The target is an acyl carrier protein from Micromonosporaceae.

Target sequence: MSTDELLALIAAGIADVTGRPAPALTVDADLAALGLDSLQALELVAWAEERLRVRVPDEELATIRSIGDLSGVLAARLPAGTP

Starting minibinder sequence: PLSPEDRRLAERILRRMERIIEKAERFIRESGFMSDPIVRYLFLRMVRVLRRSRRLFRSAGELSLEDFFDIMFAYIDVAELYYFLKRYIEEQLQ

Predicted structure:
């Protein structure tokens, strides 16, 4: 899965969690700036875990503030051969 | 394979789990505990249980007996997590 594909997936998750279309994402964008509060960020993590069939370790949850943080944690859990 | 009646029961249980999580979200927001690490942990566990249960319900043309009971036990888990979350917050507010 390419970085662009992962960002598109995360945008779909944001739309699901917030009920609003997400803008085109950049890795620098903070989740809070995109309108997600602390609980919605957790819902997004759970949404992504289920779609990708991965689990983010609980100790890494506090490090997730930006799209780049989330994509990095998810990518580290994906099978070899995906970015 | 389960009867259509059992499948409808599983669907109702999923809806009840959703409502419990909605109540938890409102309670967390109203109490001001959205950043508390224990509250965040309990809430995430509830959401993870729900999303797994939804996947089991949707994943095949037929809901297996094992999947049915997994959903039933998931409801118990969500209800217990909500109870602990409420008690934890109430104790912090004392």

All structures and binding effects described here are computed predictions, not laboratory measurements.

Carrying p.Arg29Met + p.Arg51Phe, the binder is predicted to bind about as well as the starting design, which remains the reference. Both arginines give up salt bridges, to target Asp37 and Asp16 respectively. Met29, in helix 1, only grazes target Asp37 and Leu39, while Phe51, in helix 2, still lies against target Ala46, Trp47 and Glu50 and adds Glu43. A gain at one position could be masking a loss at the other.

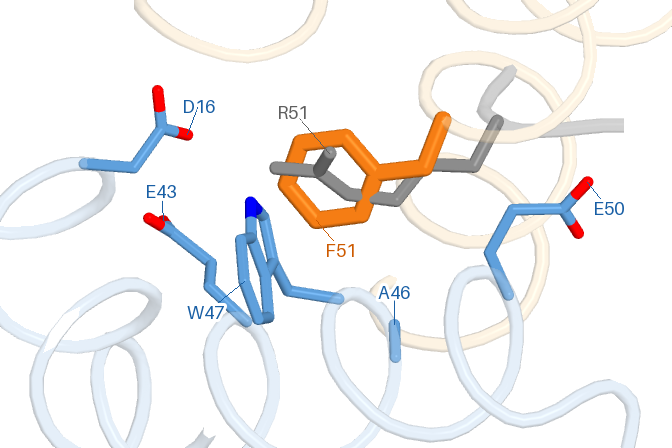
Binder p.Arg51Phe, with the old side chain gray, the new one orange, and target Asp16, Glu43, Ala46, Trp47 and Glu50 blue. Throughout, dashed lines are the polar contacts of just the one model drawn; the description keeps to bonds found in a majority of the models.

With p.Phe43Asn + p.Arg55Asp, modelled binding drops sharply. In the reference, these helix 2 residues make different kinds of contact: Phe43 covers target Leu39 and Glu43, and Arg55 pairs with target Glu50. The candidate cannot be placed reliably on the target. Lost nonpolar surface and a new acid facing a glutamate are both plausible causes.

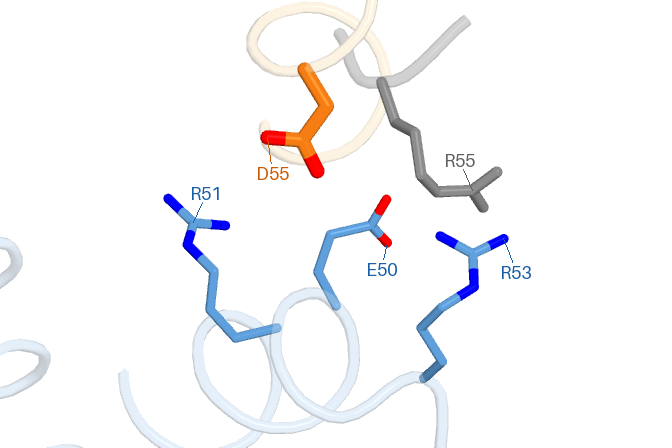
Binder p.Arg55Asp with target Glu50, Arg51 and Arg53.

The candidate p.Arg29Glu + p.Arg40Asn has far lower predicted affinity than the reference. It removes the salt bridge from Arg29 to target Asp37, along with the helix 2 arginine that hydrogen-bonds to target Ser38 and leans on Leu42. No dependable complex emerges, and the two effects cannot be separated.

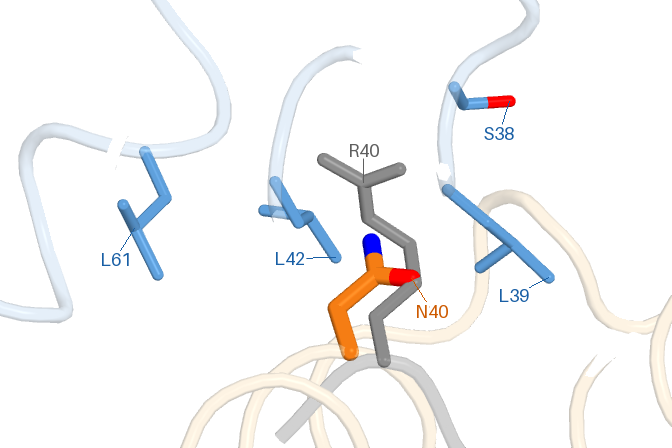
Binder p.Arg40Asn with target Ser38, Leu39, Leu42 and Leu61.

Carrying p.Pro1Ser + p.Ser59Glu, the binder is predicted to bind better and becomes the reference. The N-terminal residue makes no lasting contact in either form. Glu59, in helix 2, forms a salt bridge with target Arg53 where serine had no steady partner, and binder Arg55 and Arg58 gain interactions with target Glu50. The added charge pairing is the likelier explanation, although neither mutation is tested alone.

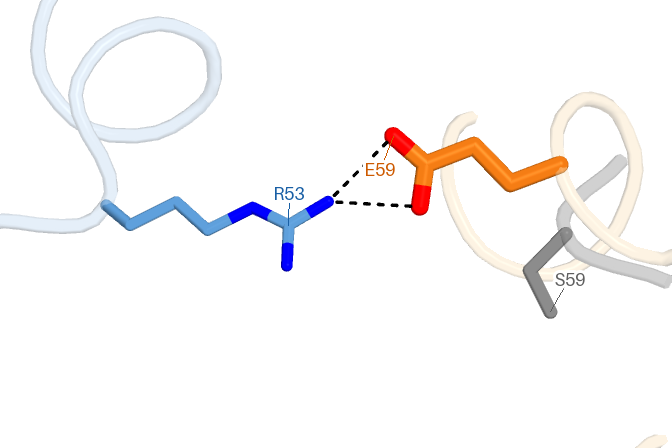
Binder p.Ser59Glu with target Arg53.

With p.Ile28Tyr + p.Arg40Glu, computed binding falls steeply. Ile28, in helix 1, normally rests against target Leu39, and Arg40 engages target Ser38 and Leu42. The candidate's position on the target is uncertain, but tyrosine may crowd the leucine, and glutamate may be repelled by this largely acidic surface.

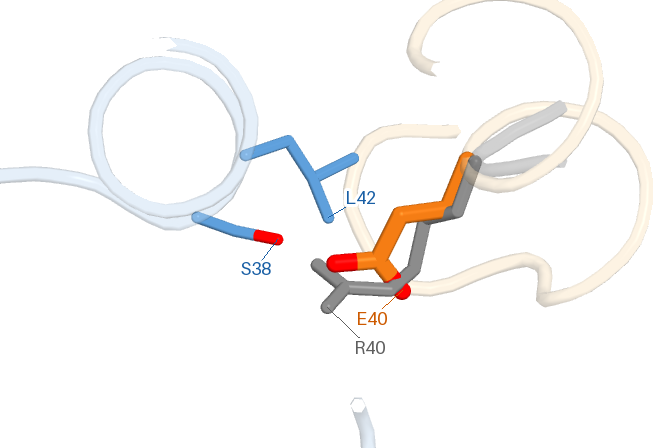
Binder p.Arg40Glu, superimposed on the reference pose, with target Ser38 and Leu42.

The candidate p.Arg51Asp shows a large decrease in predicted affinity. Aspartate still meets target Ala46 and Glu50, but loses the arginine's contact with Trp47 and its salt bridge to Asp16. Binder Arg58 also loses its bridge to target Glu50. A short, negative side chain probably fits poorly between the target's acids and leaves the tryptophan uncovered.

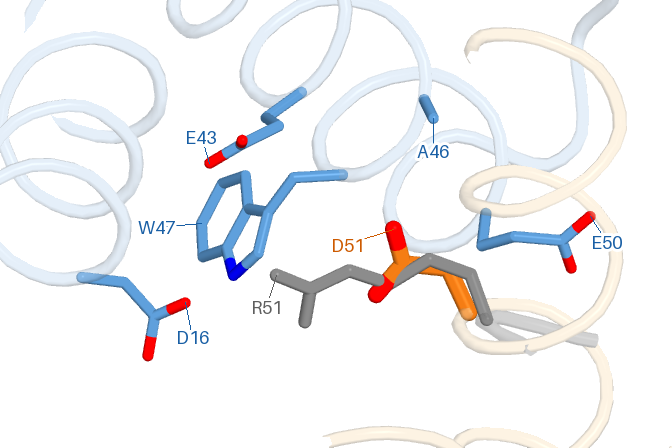
Binder p.Arg51Asp with target Asp16, Glu43, Ala46, Trp47 and Glu50.

Carrying p.Glu25Val + p.Arg29Trp, the binder is expected to bind worse than the reference. Val25 removes a helix 1 negative charge near target Glu43 but only brushes Leu39. Trp29 trades a salt bridge with target Asp37 and contact with Leu39 for a glancing touch on the aspartate. Any relief of repulsion seems too small to cover the cost.

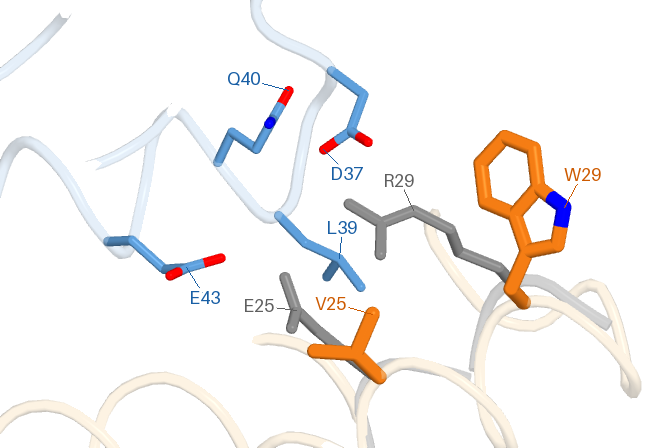
Binder p.Glu25Val + p.Arg29Trp with target Asp37, Leu39, Gln40 and Glu43.

With p.Arg40Tyr + p.Val47Trp, modelled binding is much weaker. Tyr40 lies against target Ser38 and Leu42 without the arginine's hydrogen bond. Val47, in helix 2, sits against target Glu43 and Ala46, whereas tryptophan meets only Glu43, which binder Phe43 no longer touches. The rings may be too bulky for this close approach between helices.

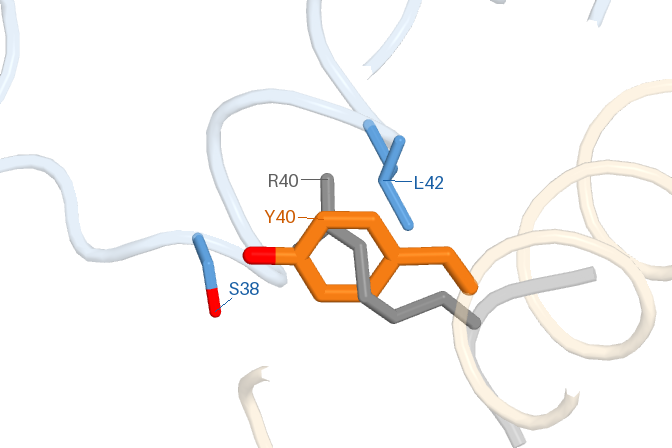
Binder p.Arg40Tyr with target Ser38 and Leu42.

The candidate p.Leu44Glu falls far below the reference in predicted affinity. Leu44, in helix 2, nestles against target Leu42 and Leu61, and with glutamate there the model finds no convincing arrangement. The likely reason is the cost of stripping water from a carboxylate to set it against nonpolar side chains.

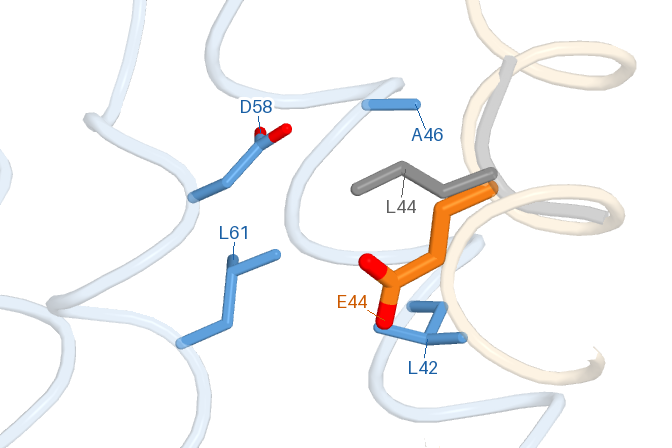
Binder p.Leu44Glu, superimposed on the reference pose, with target Leu42, Ala46, Asp58 and Leu61.

Carrying p.Met34Asp + p.Ser35Gln, the binder is predicted to bind better, and both mutations pass into the reference. In the loop between helices 1 and 2, Met34 touches target Asp37 and Leu39 and bonds to Ser38 through its backbone. After the change, Asp34 keeps the Leu39 contact, and both it and Gln35, at a previously unengaged position, hydrogen-bond to target Ser38. This polar pairing appears to outweigh losses elsewhere, including binder Arg40's bond to that serine and binder Arg58's bridge to target Glu50.

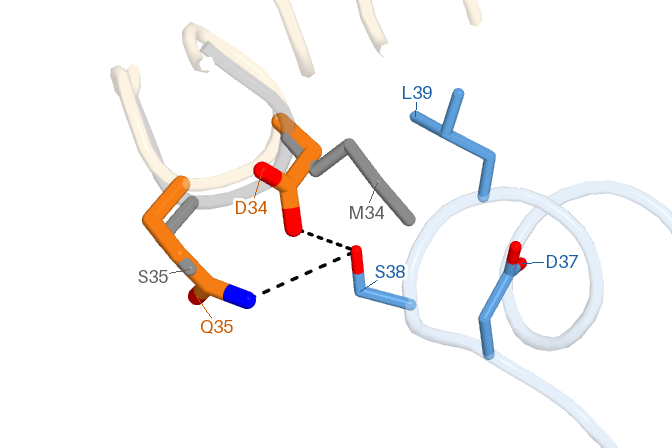
Binder p.Met34Asp + p.Ser35Gln with target Asp37, Ser38 and Leu39.

With p.Arg48Ser, computed binding drops heavily. From helix 2, Arg48 bridges target Glu49 and Asp58, bonds to the backbone of Val56 and lies along target Arg55 despite their shared charge. Serine manages only a hydrogen bond to Glu49. The network apparently depends on arginine's reach and its broad, charged tip.

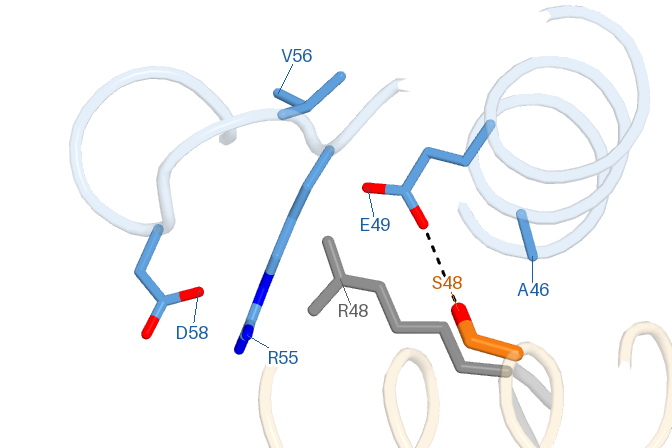
Binder p.Arg48Ser with target Ala46, Glu49, Arg55, Val56 and Asp58.

The candidate p.Arg55His has lower predicted affinity than the reference. The salt bridge to target Glu50 gives way to a hydrogen bond, and binder Glu59 loses its pairing with target Arg53. Shorter and mostly neutral, histidine seems unable to sustain these interlocking charges.

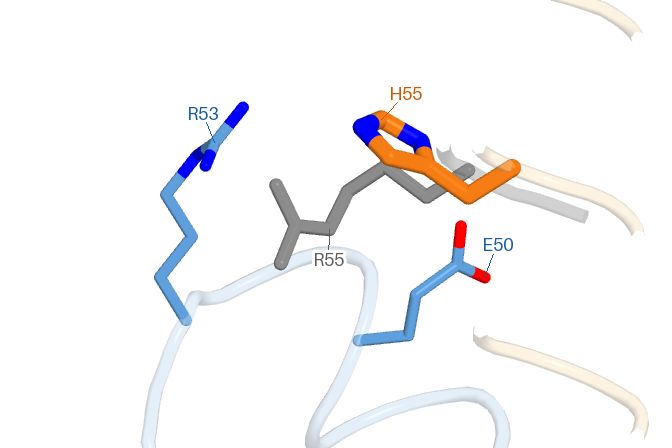
Binder p.Arg55His with target Glu50 and Arg53.

Carrying p.Arg29Ser, the binder is expected to bind far worse. Serine loses the salt bridge to target Asp37 and scarcely reaches Leu39, which suggests that the arginine contributes substantially. The earlier tolerance of Met29 may reflect its longer side chain or compensation by the accompanying Phe51.

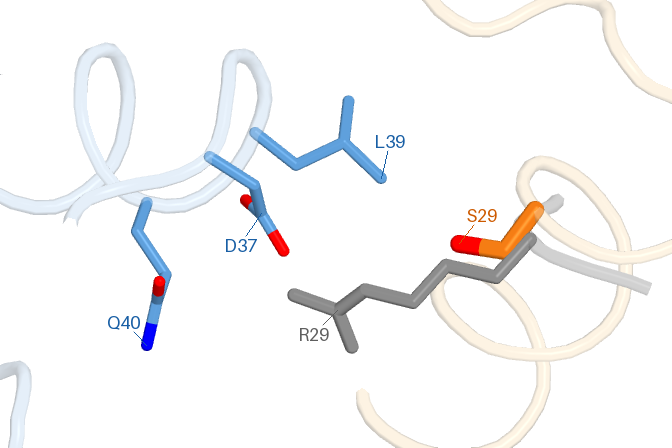
Binder p.Arg29Ser with target Asp37, Leu39 and Gln40.

With p.Arg51Gln, modelled binding rises, and this candidate becomes the reference. Glutamine preserves the contacts with target Ala46, Trp47 and Glu50 and adds a hydrogen bond to the target's own Arg51. Binder Arg54 takes over the bridge to target Asp16, while binder Arg52 and Arg58 settle against target Glu50 and Arg51 respectively. Taken with the phenylalanine and aspartate results, this suggests that position 51 needs reach toward the tryptophan more than positive charge.

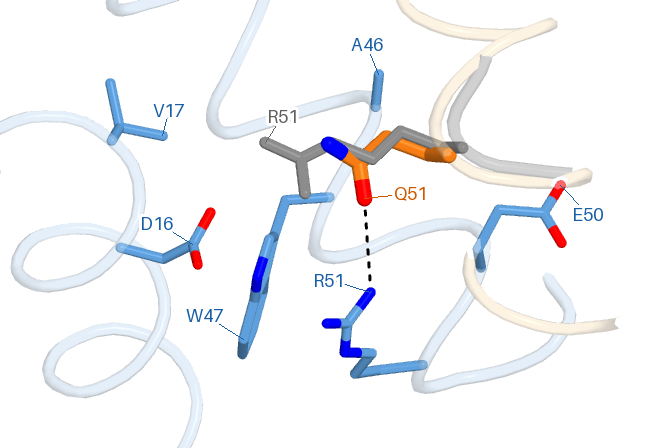
Binder p.Arg51Gln with target Asp16, Ala46, Trp47, Glu50 and Arg51.

The candidate p.Ile28Tyr + p.Phe43Lys has greatly reduced predicted affinity. Both original residues touch target Leu39, and Phe43 also covers target Leu42 and Glu43. No trustworthy complex is obtained. Added bulk at position 28 or a charge at position 43 could each disrupt this hydrophobic cluster.

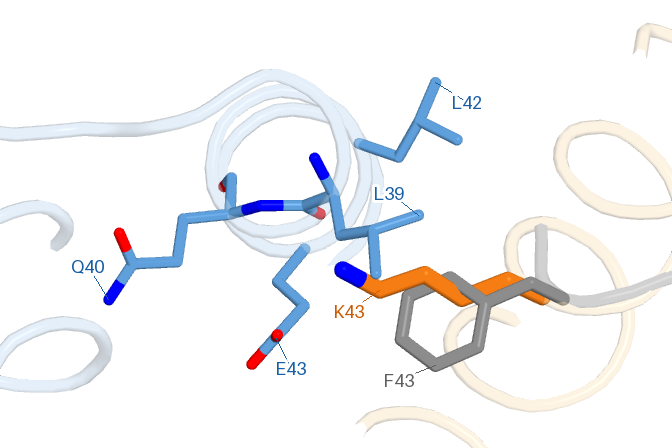
Binder p.Phe43Lys, superimposed on the reference pose, with target Leu39, Gln40, Leu42 and Glu43.

Carrying p.Arg52Phe + p.Arg58Tyr, the binder is predicted to bind much like the reference, which is retained. In helix 2, Phe52 only skims target Glu50, where arginine made fuller contact. Tyr58 loses touch with target Arg51 but also removes a like charge beside it. These contacts seem either minor or mutually offsetting.

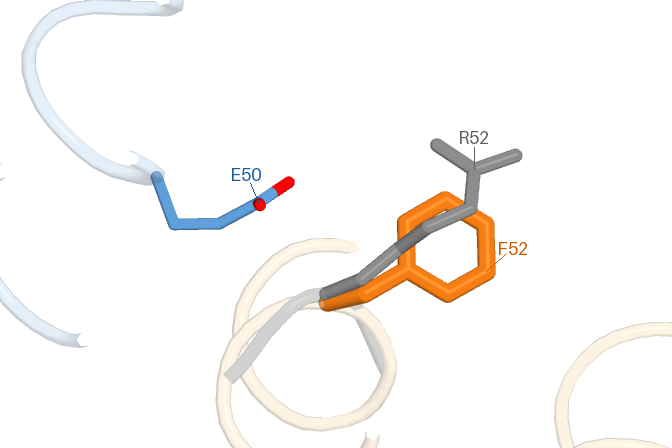
Binder p.Arg52Phe with target Glu50.

With p.Ile28Pro + p.Glu59Arg, computed binding declines severely. The mutations replace the partners of target Leu39 and Arg53, and the binder's placement becomes unreliable. Proline may distort helix 1, while Arg59 would turn an attraction into a repulsion.

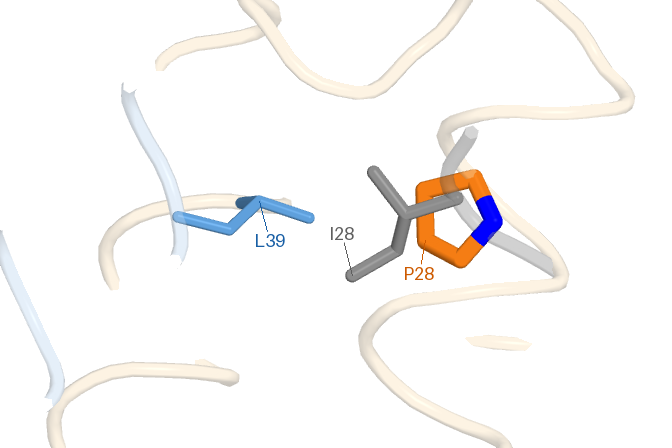
Binder p.Ile28Pro, superimposed on the reference pose, with target Leu39.

The best design overall carries p.Pro1Ser + p.Met34Asp + p.Ser35Gln + p.Arg51Gln + p.Ser59Glu. It is predicted to bind far better than the starting design, through a confidently modelled interface.

Final sequence: SLSPEDRRLAERILRRMERIIEKAERFIRESGFDQDPIVRYLFLRMVRVLQRSRRLFREAGELSLEDFFDIMFAYIDVAELYYFLKRYIEEQLQ

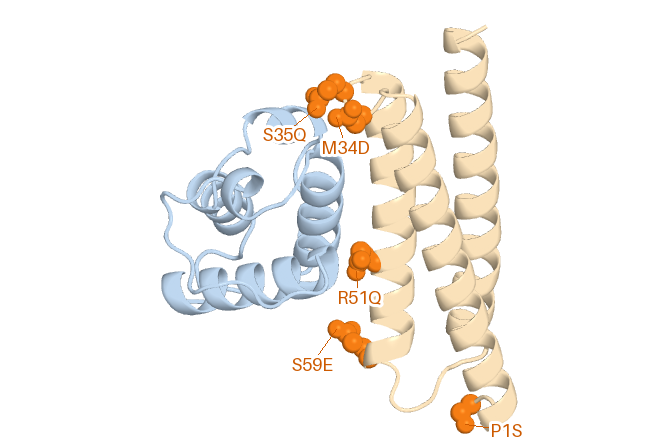
The whole final complex, with the target pale blue, the binder pale orange and side chains that differ from the start as orange spheres.

Against this target, the predictions favor a hydrophobic core bordered by matched polar groups. Binder Ile28, Phe43, Leu44 and Val47 cover the patch around target Leu39, Leu42 and Ala46, although only Leu44 is tested alone. Arginine is favored at binder position 29 for target Asp37, at 48 for Glu49 and Asp58, at 55 for Glu50, and probably at 40 for Ser38 and Leu42. The predicted gains come with hydrogen-bonding residues at binder positions 34 and 35 beside target Ser38, a neutral glutamine at 51 against target Trp47, and an acid at 59 opposite target Arg53.

The predictions disfavor acids at binder positions 44 and 51, serine at 29 or 48, and histidine at 55. Paired mutations also argue, less directly, against polar residues at 43, large rings at 28, 40 and 47, and proline in helix 1.